A helical minibinder against a Sphingomonas DUF3617 protein

The target is a DUF3617 family protein from Sphingomonas, and the sequence used may represent one domain of it. The binding site lies mainly on β-strands and their adjoining loops, where charged, small polar and aromatic side chains sit close together.

Target sequence: MIAAAAAALLSGCSDDAPVKQEETTASKLTAGQYQASWKVNQVRSVDKTTPATKLKQDAAGTSTACIAADGTIDPALFAEDGDSCKTDNAYVRNGRMSMDLTCRRKGQGGEVRQSVSGTFTADSLDTEVSTTTYLSGSGDYAMSRAITAKRVGECAPAAPAEKKA

The binder has 65 residues, arranged as two helices joined by a loop.

Starting sequence: QFFLFNLLMEKIVDELYFSVNDIKNDVQRRAKTRRNPRESQYIQHFLRQILQFLKRLMDELDKQQ

The predicted pose of the binder on its target:
């Protein structure tokens, strides 16, 4: 029995050791530019017409948006491309987060709602986004996306945020 | 004494927030497979008002320190 041998045999039997990065339980996200990777898990019509989105199951892509110094997450991180979104609710505490967005699509009556739920660390997000639509015409759909994001630097590559107008 | 009560209250409000949020998301998800989506939309709106209240309460708890 050797104490050094016991230390060398830390074969990861600790249940906490394989616990993800969210173990850090960051209380807020670091400000900066985040790059999101998203994948559409499901898209379905809810009115038996062609969904009013170009996204299909298994579509994937990226987006970029900023998180402000006060921890405010730009809703563009989760928006469908081309939508203008407002955050109705945001709750970002203790490594867990949720956001509700109301989005408008140019040329489309009605609204697209995004429900974001997930976890975060100081520099990353791991979320599921559920999309529900209330369109004035046909094309209502429901969609689920997995969206992960990672801090990649400062917003607008060293562009000073001092310009506030 | 007051710090302990504040910490406990923050924990309770945090847990309640995510519990209500989970219910809201479940209602939203089920509404698109049910016959009455507009009733679901009304319920979702009500639950969102509760979420906004809980967040405001949490913000006030944070300010008391």
């Amino acid at each position: 029995m050797i104490a050094a041998a016991a230390a060398a045999l830390l074969s990861g039997c600790s249940d906490d050791a394989p616990v993800k990065q969210e173990e850090t339980t960051a209380s807020k996200l670091t400000a900066g530019q985040y790059q999101a990777s998203w994948k559409v898990n499901q898209v379905r019509s809810v009115d038996k017409t062609t969904p009013a989105t170009k996204l299909k199951q298994d579509a994937a892509g990226t987006s970029t948006a900023c998180i402000a110094a006060d921890g405010t997450i730009d809703p563009a991180l989760f928006a469908e491309d081309g939508d203008s979104c407002k955050t109705d609710n945001a709750y970002v505490r203790n490594g867990r987060m949720s956001m509700d967005l109301t989005c408008r699509r140019k040329g489309q009556g009605g609204e697209v709602r995004q429900s974001v739920s997930g976890t975060f660390t100081a520099d990353s997000l791991d979320t599921e986004v559920s999309t529900t639509t209330y369109l004035s015409g046909s094309g209502d759909y429901a969609m689920s996306r997995a969206i992960t994001a990672k801090r990649v630097g400062e917003c607008a590559p060293a562009a000073p945020a001092e310009k506030k107008a | 004494q007051f710090f302990l009560f504040n910490l406990l209250m923050e924990k309770i409000v945090d847990e309640l927030y995510f519990s209500v949020n989970d219910i809201k998301n479940d209602v939203q998800r089920r509404a698109k497979t049910r016959r009455n989506p507009r009733e679901s939309q009304y319920i979702q709106h009500f639950l969102r008002q509760i979420l906004q209240f809980l967040k405001r309460l949490m913000d006030e708890l944070d300010k008391q320190q």

All structures and binding effects described here are computed, not measured. Each step introduces one or two mutations into the template, the best binder up to that point, and is judged against it.

The first step is Lys32→Asp, in the binder's loop. The lysine rests on target Val46 and Thr132 and hydrogen-bonds to the backbone of target Thr133. The variant's predicted affinity is maintained, and the template is kept. The aspartate only grazes target Arg44 and Val46. The lysine's contacts may be worth little, although a new salt bridge from binder Glu15 to target Arg96 could offset their loss.

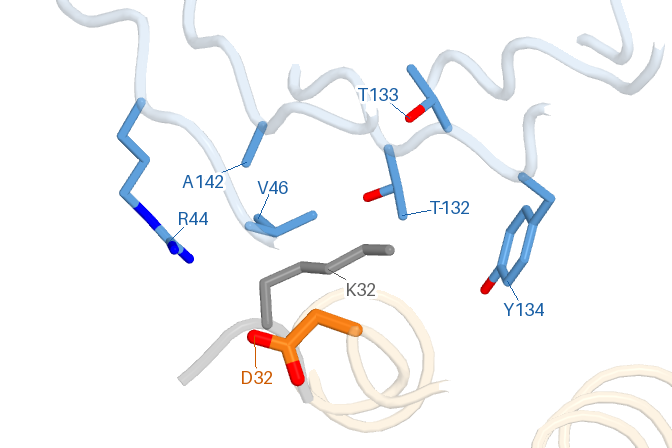
Lys32→Asp near target Arg44, Val46, Thr132 and Thr133, with the old side chain in gray, the new one in orange and target residues in blue. Each close-up shows one of several predicted models, with close polar atoms joined by dashes; the discussion ignores those that don't recur across predictions.

Next comes Tyr17→Leu + Asp62→Glu. Tyr17, in the first helix, lies against target Tyr91, while Asp62, in the second, forms a salt bridge with target Arg93. With both in place, the binder is predicted to underperform the template by a wide margin, and the pair is dropped. The complex cannot be modelled with confidence, so the new contacts are unknown. Losing an aromatic partner for Tyr91 is a plausible cause, but the longer acid may also be responsible.

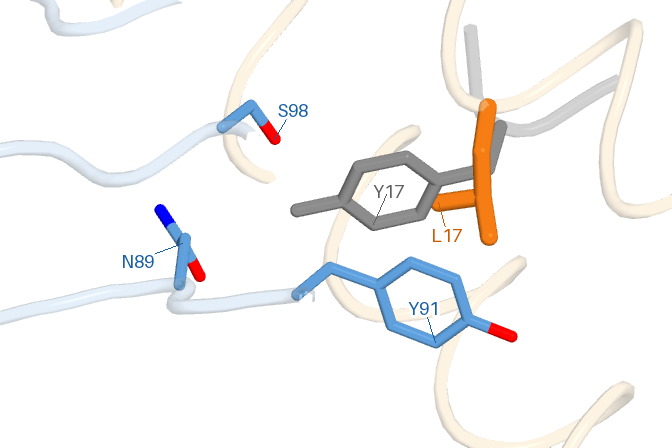
Tyr17→Leu beside target Asn89, Tyr91 and Ser98.

Asn25→Phe + Arg48→Lys alters both helices. Asn25 hydrogen-bonds to target Ser117, and Arg48 pairs with target Asp100 while lying near the like-charged target Arg113. Computed binding places the variant below the template, which stands. The phenylalanine settles on target Ser115, Ser117, Glu128 and Ser130, the lysine finds no lasting partner, and the binder shifts position. A large ring may suit this polar patch poorly, though the lost salt bridge is an equally reasonable explanation.

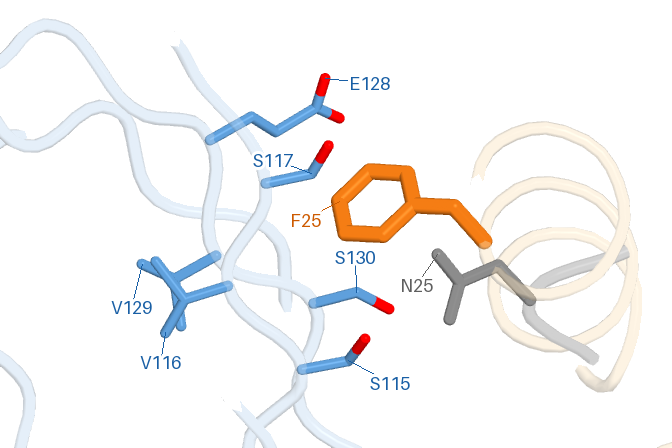
Asn25→Phe beside target Ser115, Ser117, Glu128 and Ser130.

Pro37→Lys replaces a residue early in the second helix that has no persistent contact with the target. Predicted affinity increases, and the variant becomes the template. The lysine lies against target Tyr134 and forms a salt bridge with target Asp140. The gain probably draws on both parts of the side chain, with the methylene groups covering an aromatic ring and the charged tip reaching an acid.

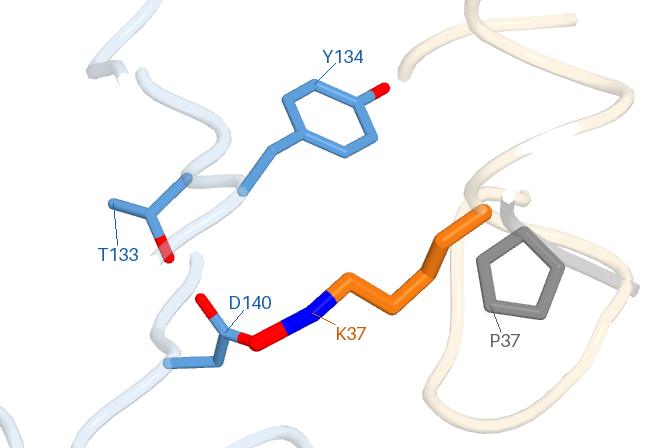
Pro37→Lys with target Thr133, Tyr134 and Asp140.

Farther along that helix, Met58→Gln changes a side chain that leans on target Tyr91 and Arg93. With glutamine in place, the modelled binder matches the template and does not replace it. Glutamine keeps both contacts and adds a hydrogen bond to Tyr91. A polar group must shed water to make such a bond, which may be why it brings no net benefit.

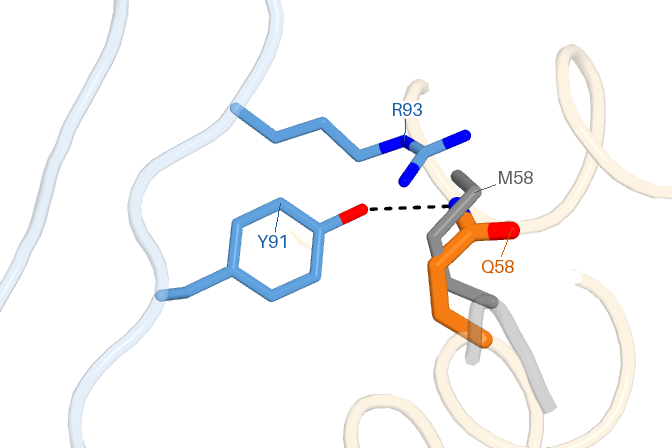
Met58→Gln with target Tyr91 and Arg93.

Leu4→Phe + Tyr17→Gln combines a position that has no regular target contact with the tyrosine that lies on target Tyr91. The calculation ranks this variant below the template, and it is set aside. Phe4 also stays clear of the target. Gln17 still touches Tyr91, but binder Lys55 loses its contact with that ring. Both variants lacking Tyr17 fare poorly, suggesting a preference for an aromatic side chain, although each carries a second mutation.

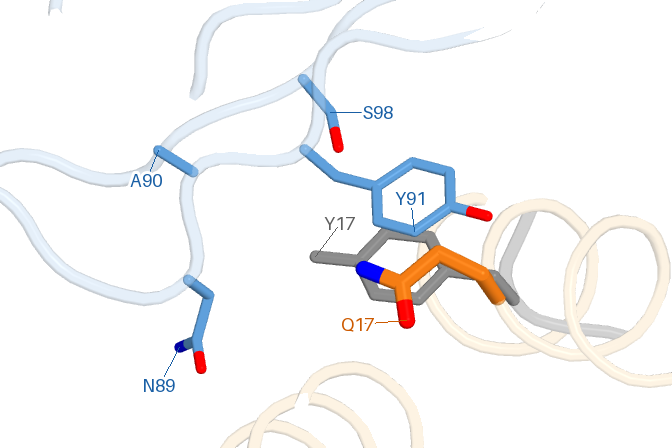
Tyr17→Gln beside target Asn89, Ala90, Tyr91 and Ser98.

Phe18→Met concerns the neighboring residue, whose ring nestles against target Tyr91, Arg96 and Met97. Predicted affinity decreases, so phenylalanine stays. Methionine retains only the contact with Arg96. Hydrophobic character alone appears insufficient here, as a broad, flat ring spans several residues that a narrow, flexible chain does not.

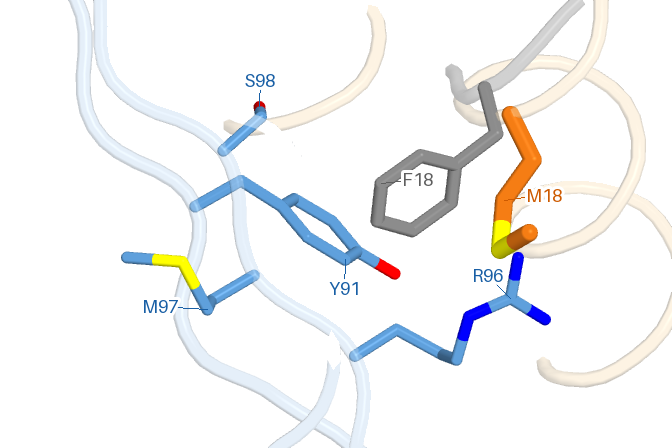
Phe18→Met with target Tyr91, Arg96, Met97 and Ser98.

Gln28→Arg falls late in the first helix. The glutamine hydrogen-bonds to the backbone of target Ser130 and to target Thr132, against which it also rests. With arginine in place, the binder is expected to match the template, which is unchanged. Arginine likewise bonds to Ser130 and lies on Thr132, so one long polar side chain seems to do much the same work as the other.

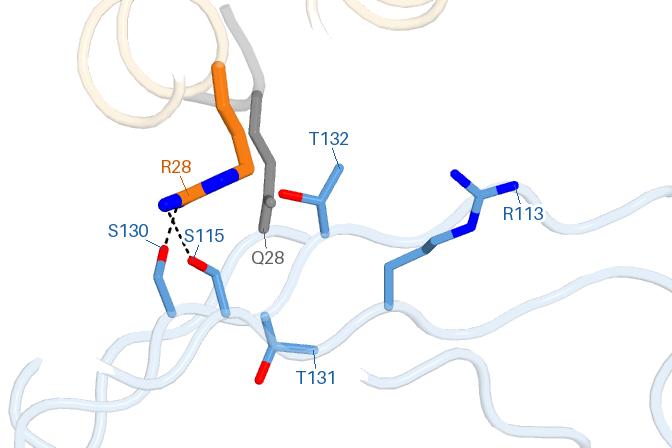
Gln28→Arg near target Arg113, Ser115, Ser130 and Thr132.

Gln28→Ala shortens the same glutamine, the partner of target Ser130 and Thr132, to a methyl group. Computed binding puts this variant above the template, and it is carried forward. Alanine merely brushes Thr132, and the hydrogen bond from binder Asn25 to target Ser117 also disappears, so the contacts do not explain the gain. Alanine favors helices and has no flexible chain to immobilize, which may outweigh the bonds made by either glutamine or arginine.

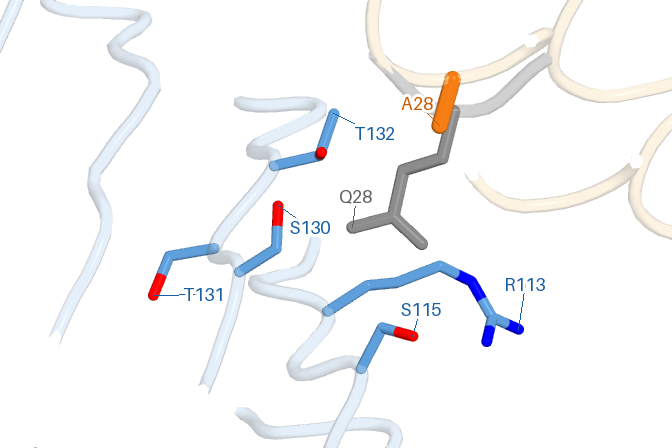
Gln28→Ala near target Ser115, Ser130 and Thr132.

In Asn21→Ser + Arg48→Phe, the asparagine being replaced lightly touches target Ser98, Asp100 and Ser117, while the arginine now lies against target Asp100, still close to target Arg113. Predicted affinity is maintained, and neither mutation is adopted. Ser21 hydrogen-bonds to Ser98, Phe48 rests on target Asp88 and Asn89, and binder Lys55 gains hydrogen bonds to target Asn89 and Ala90. A positive charge at position 48 thus seems dispensable, at least alongside Ser21.

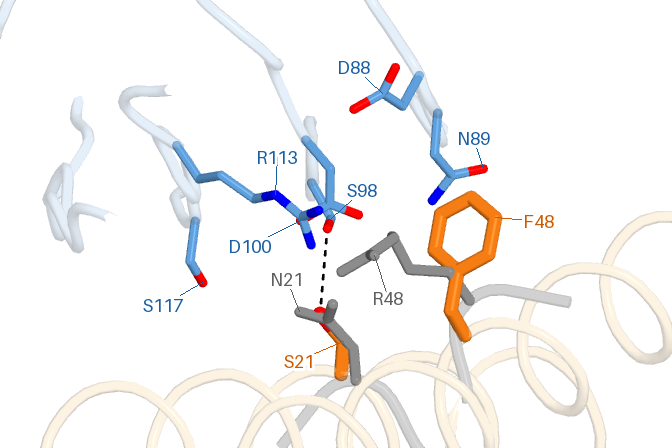
Arg48→Phe and Asn21→Ser with target Asp88, Asn89, Ser98, Asp100 and Arg113.

Lys24→Ile changes a first-helix residue that forms a salt bridge with target Asp100 and a hydrogen bond with target Ser115. With isoleucine in place, the binder is predicted to underperform the template, and the lysine is retained. The short, branched side chain makes no sustained contact. Binder Arg48 takes up a salt bridge with Asp100 but apparently cannot compensate, which suggests that this polar spot needs the reach and charge supplied from position 24.

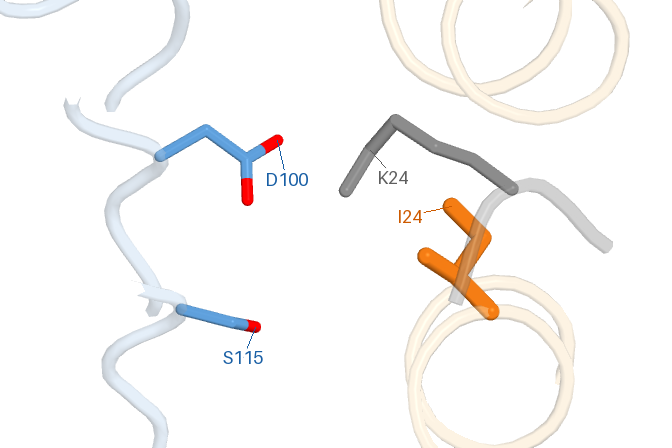
Lys24→Ile with target Asp100 and Ser115.

Ser40→Trp enlarges a second-helix residue that just reaches target Tyr134. The model places the variant below the template, and it is discarded. The tryptophan makes no stable contact with the target, and binder Lys37 loses a hydrogen bond it had been making to the backbone of target Thr133. Although a few contacts appear elsewhere, the added bulk may disturb the fit around Lys37.

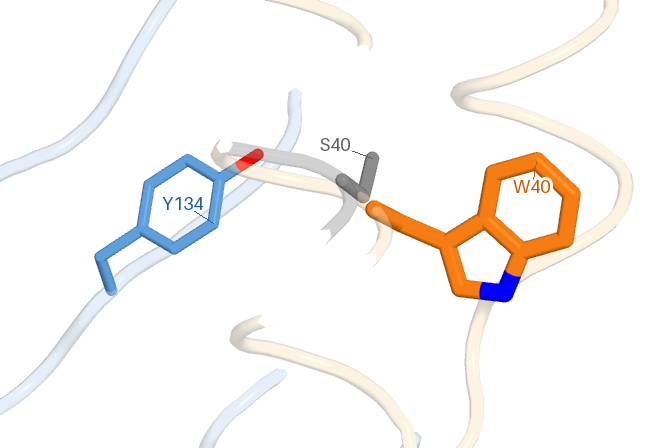
Ser40→Trp near target Tyr134.

Phe18→Gln + Leu51→Glu replaces the ring that lies on target Tyr91, Arg96 and Met97, together with a second-helix leucine that skims target Asp100. Predicted affinity falls sharply, and the template stands. Gln18, like methionine before it, keeps only Arg96. Glu51 hydrogen-bonds to target Asn89 but brings its negative charge close to Asp100. Lost packing and charge repulsion may both contribute, and their shares cannot be separated.

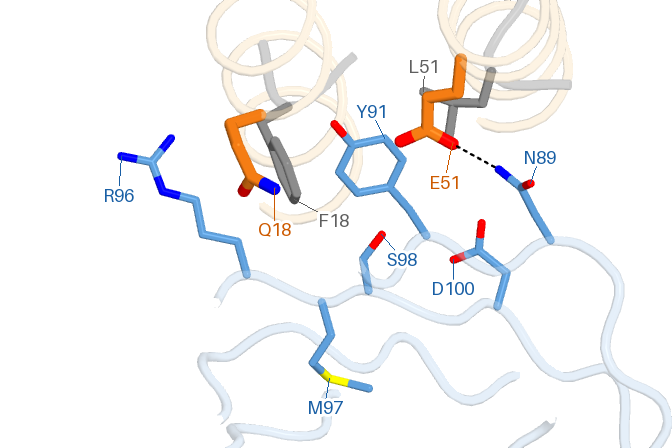
Phe18→Gln and Leu51→Glu with target Asn89, Tyr91, Arg96, Met97 and Asp100.

Lys32→Arg + Lys37→Arg exchanges two basic residues. Lys32 now sits near the like-charged target Arg44, and Lys37 engages target Thr133, Tyr134 and Asp140. With both arginines in place, the modelled binder matches the template, so the lysines remain. Arg32 is still near Arg44, and Arg37 reproduces the backbone hydrogen bond, the ring contact and the salt bridge. Either long, positive side chain appears to serve at position 37.

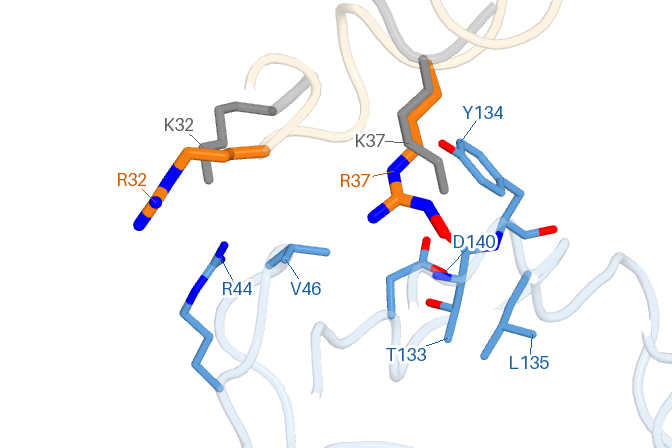
Lys37→Arg and Lys32→Arg with target Arg44, Val46, Thr133, Tyr134 and Asp140, the old binder laid onto the new pose.

Glu10→Gln + His45→Lys involves a first-helix acid that pairs with target Arg93 and a second-helix histidine with no consistent target contact. Computed binding ranks the variant above the template, and it becomes the new template. Gln10 hydrogen-bonds to Arg93, while Lys45 finds no regular partner. These contacts do not account for the improvement, and neither mutation can be credited alone. Arg93 may need only one acidic partner, which binder Asp62 provides.

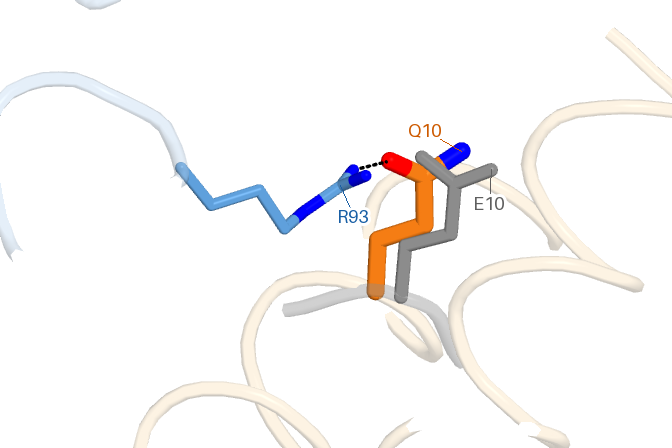
Glu10→Gln with target Arg93.

Lys32→Gln returns to the loop, where the lysine by now only grazes target Val46. Predicted affinity is maintained, and the template is kept. Glutamine makes glancing contact with target Arg44 and Val46. Acidic, basic and neutral residues have all given similar results here, consistent with a position at the rim of the interface.

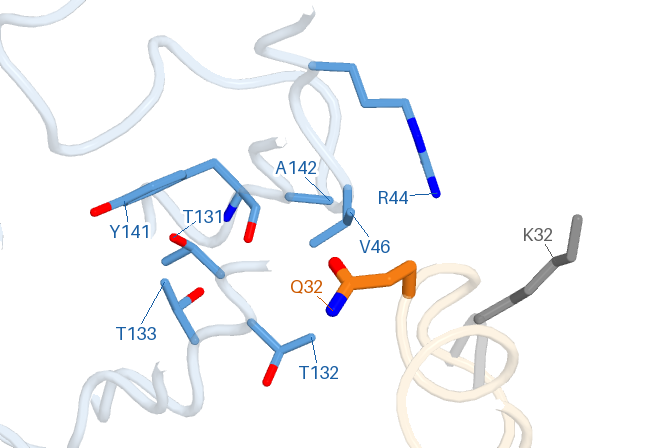
Lys32→Gln near target Arg44, Val46 and Thr132, the old binder laid onto the new pose.

The best design overall carries Glu10→Gln + Gln28→Ala + Pro37→Lys + His45→Lys. It is predicted to bind far better than the starting design, and its interface is modelled with confidence.

Final sequence: QFFLFNLLMQKIVDELYFSVNDIKNDVARRAKTRRNKRESQYIQKFLRQILQFLKRLMDELDKQQ

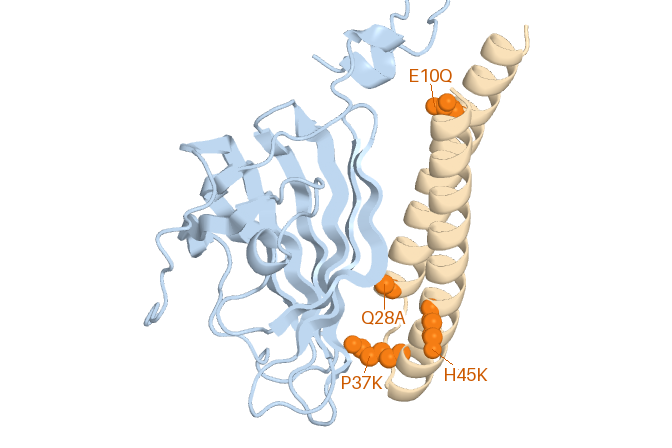
The whole final complex, with the target in pale blue, the binder in pale orange and the side chains that differ from the start as orange spheres.

The predictions favor a binder that covers target Tyr91 and its surroundings with aromatic rings, clearly so at binder position 18 and probably at 17. They also favor two long, positive side chains: Lys24 against target Asp100, and lysine or arginine at 37, lying on target Tyr134 and reaching target Asp140. Alanine is preferred at 28. Target Arg93 is met by binder Asp62 and a neutral Gln10, though neither is tested alone, and the latter arrives together with Lys45. Positions 32 and 58 tolerate the polar substitutions tried.

The same predictions argue against giving up the ring at 18 or the lysine at 24, and against tryptophan at 40. With less certainty, they disfavor a bulky ring at 25 and an acid at 51, next to target Asp100. Additional hydrogen bonds do not by themselves improve predicted binding on this surface.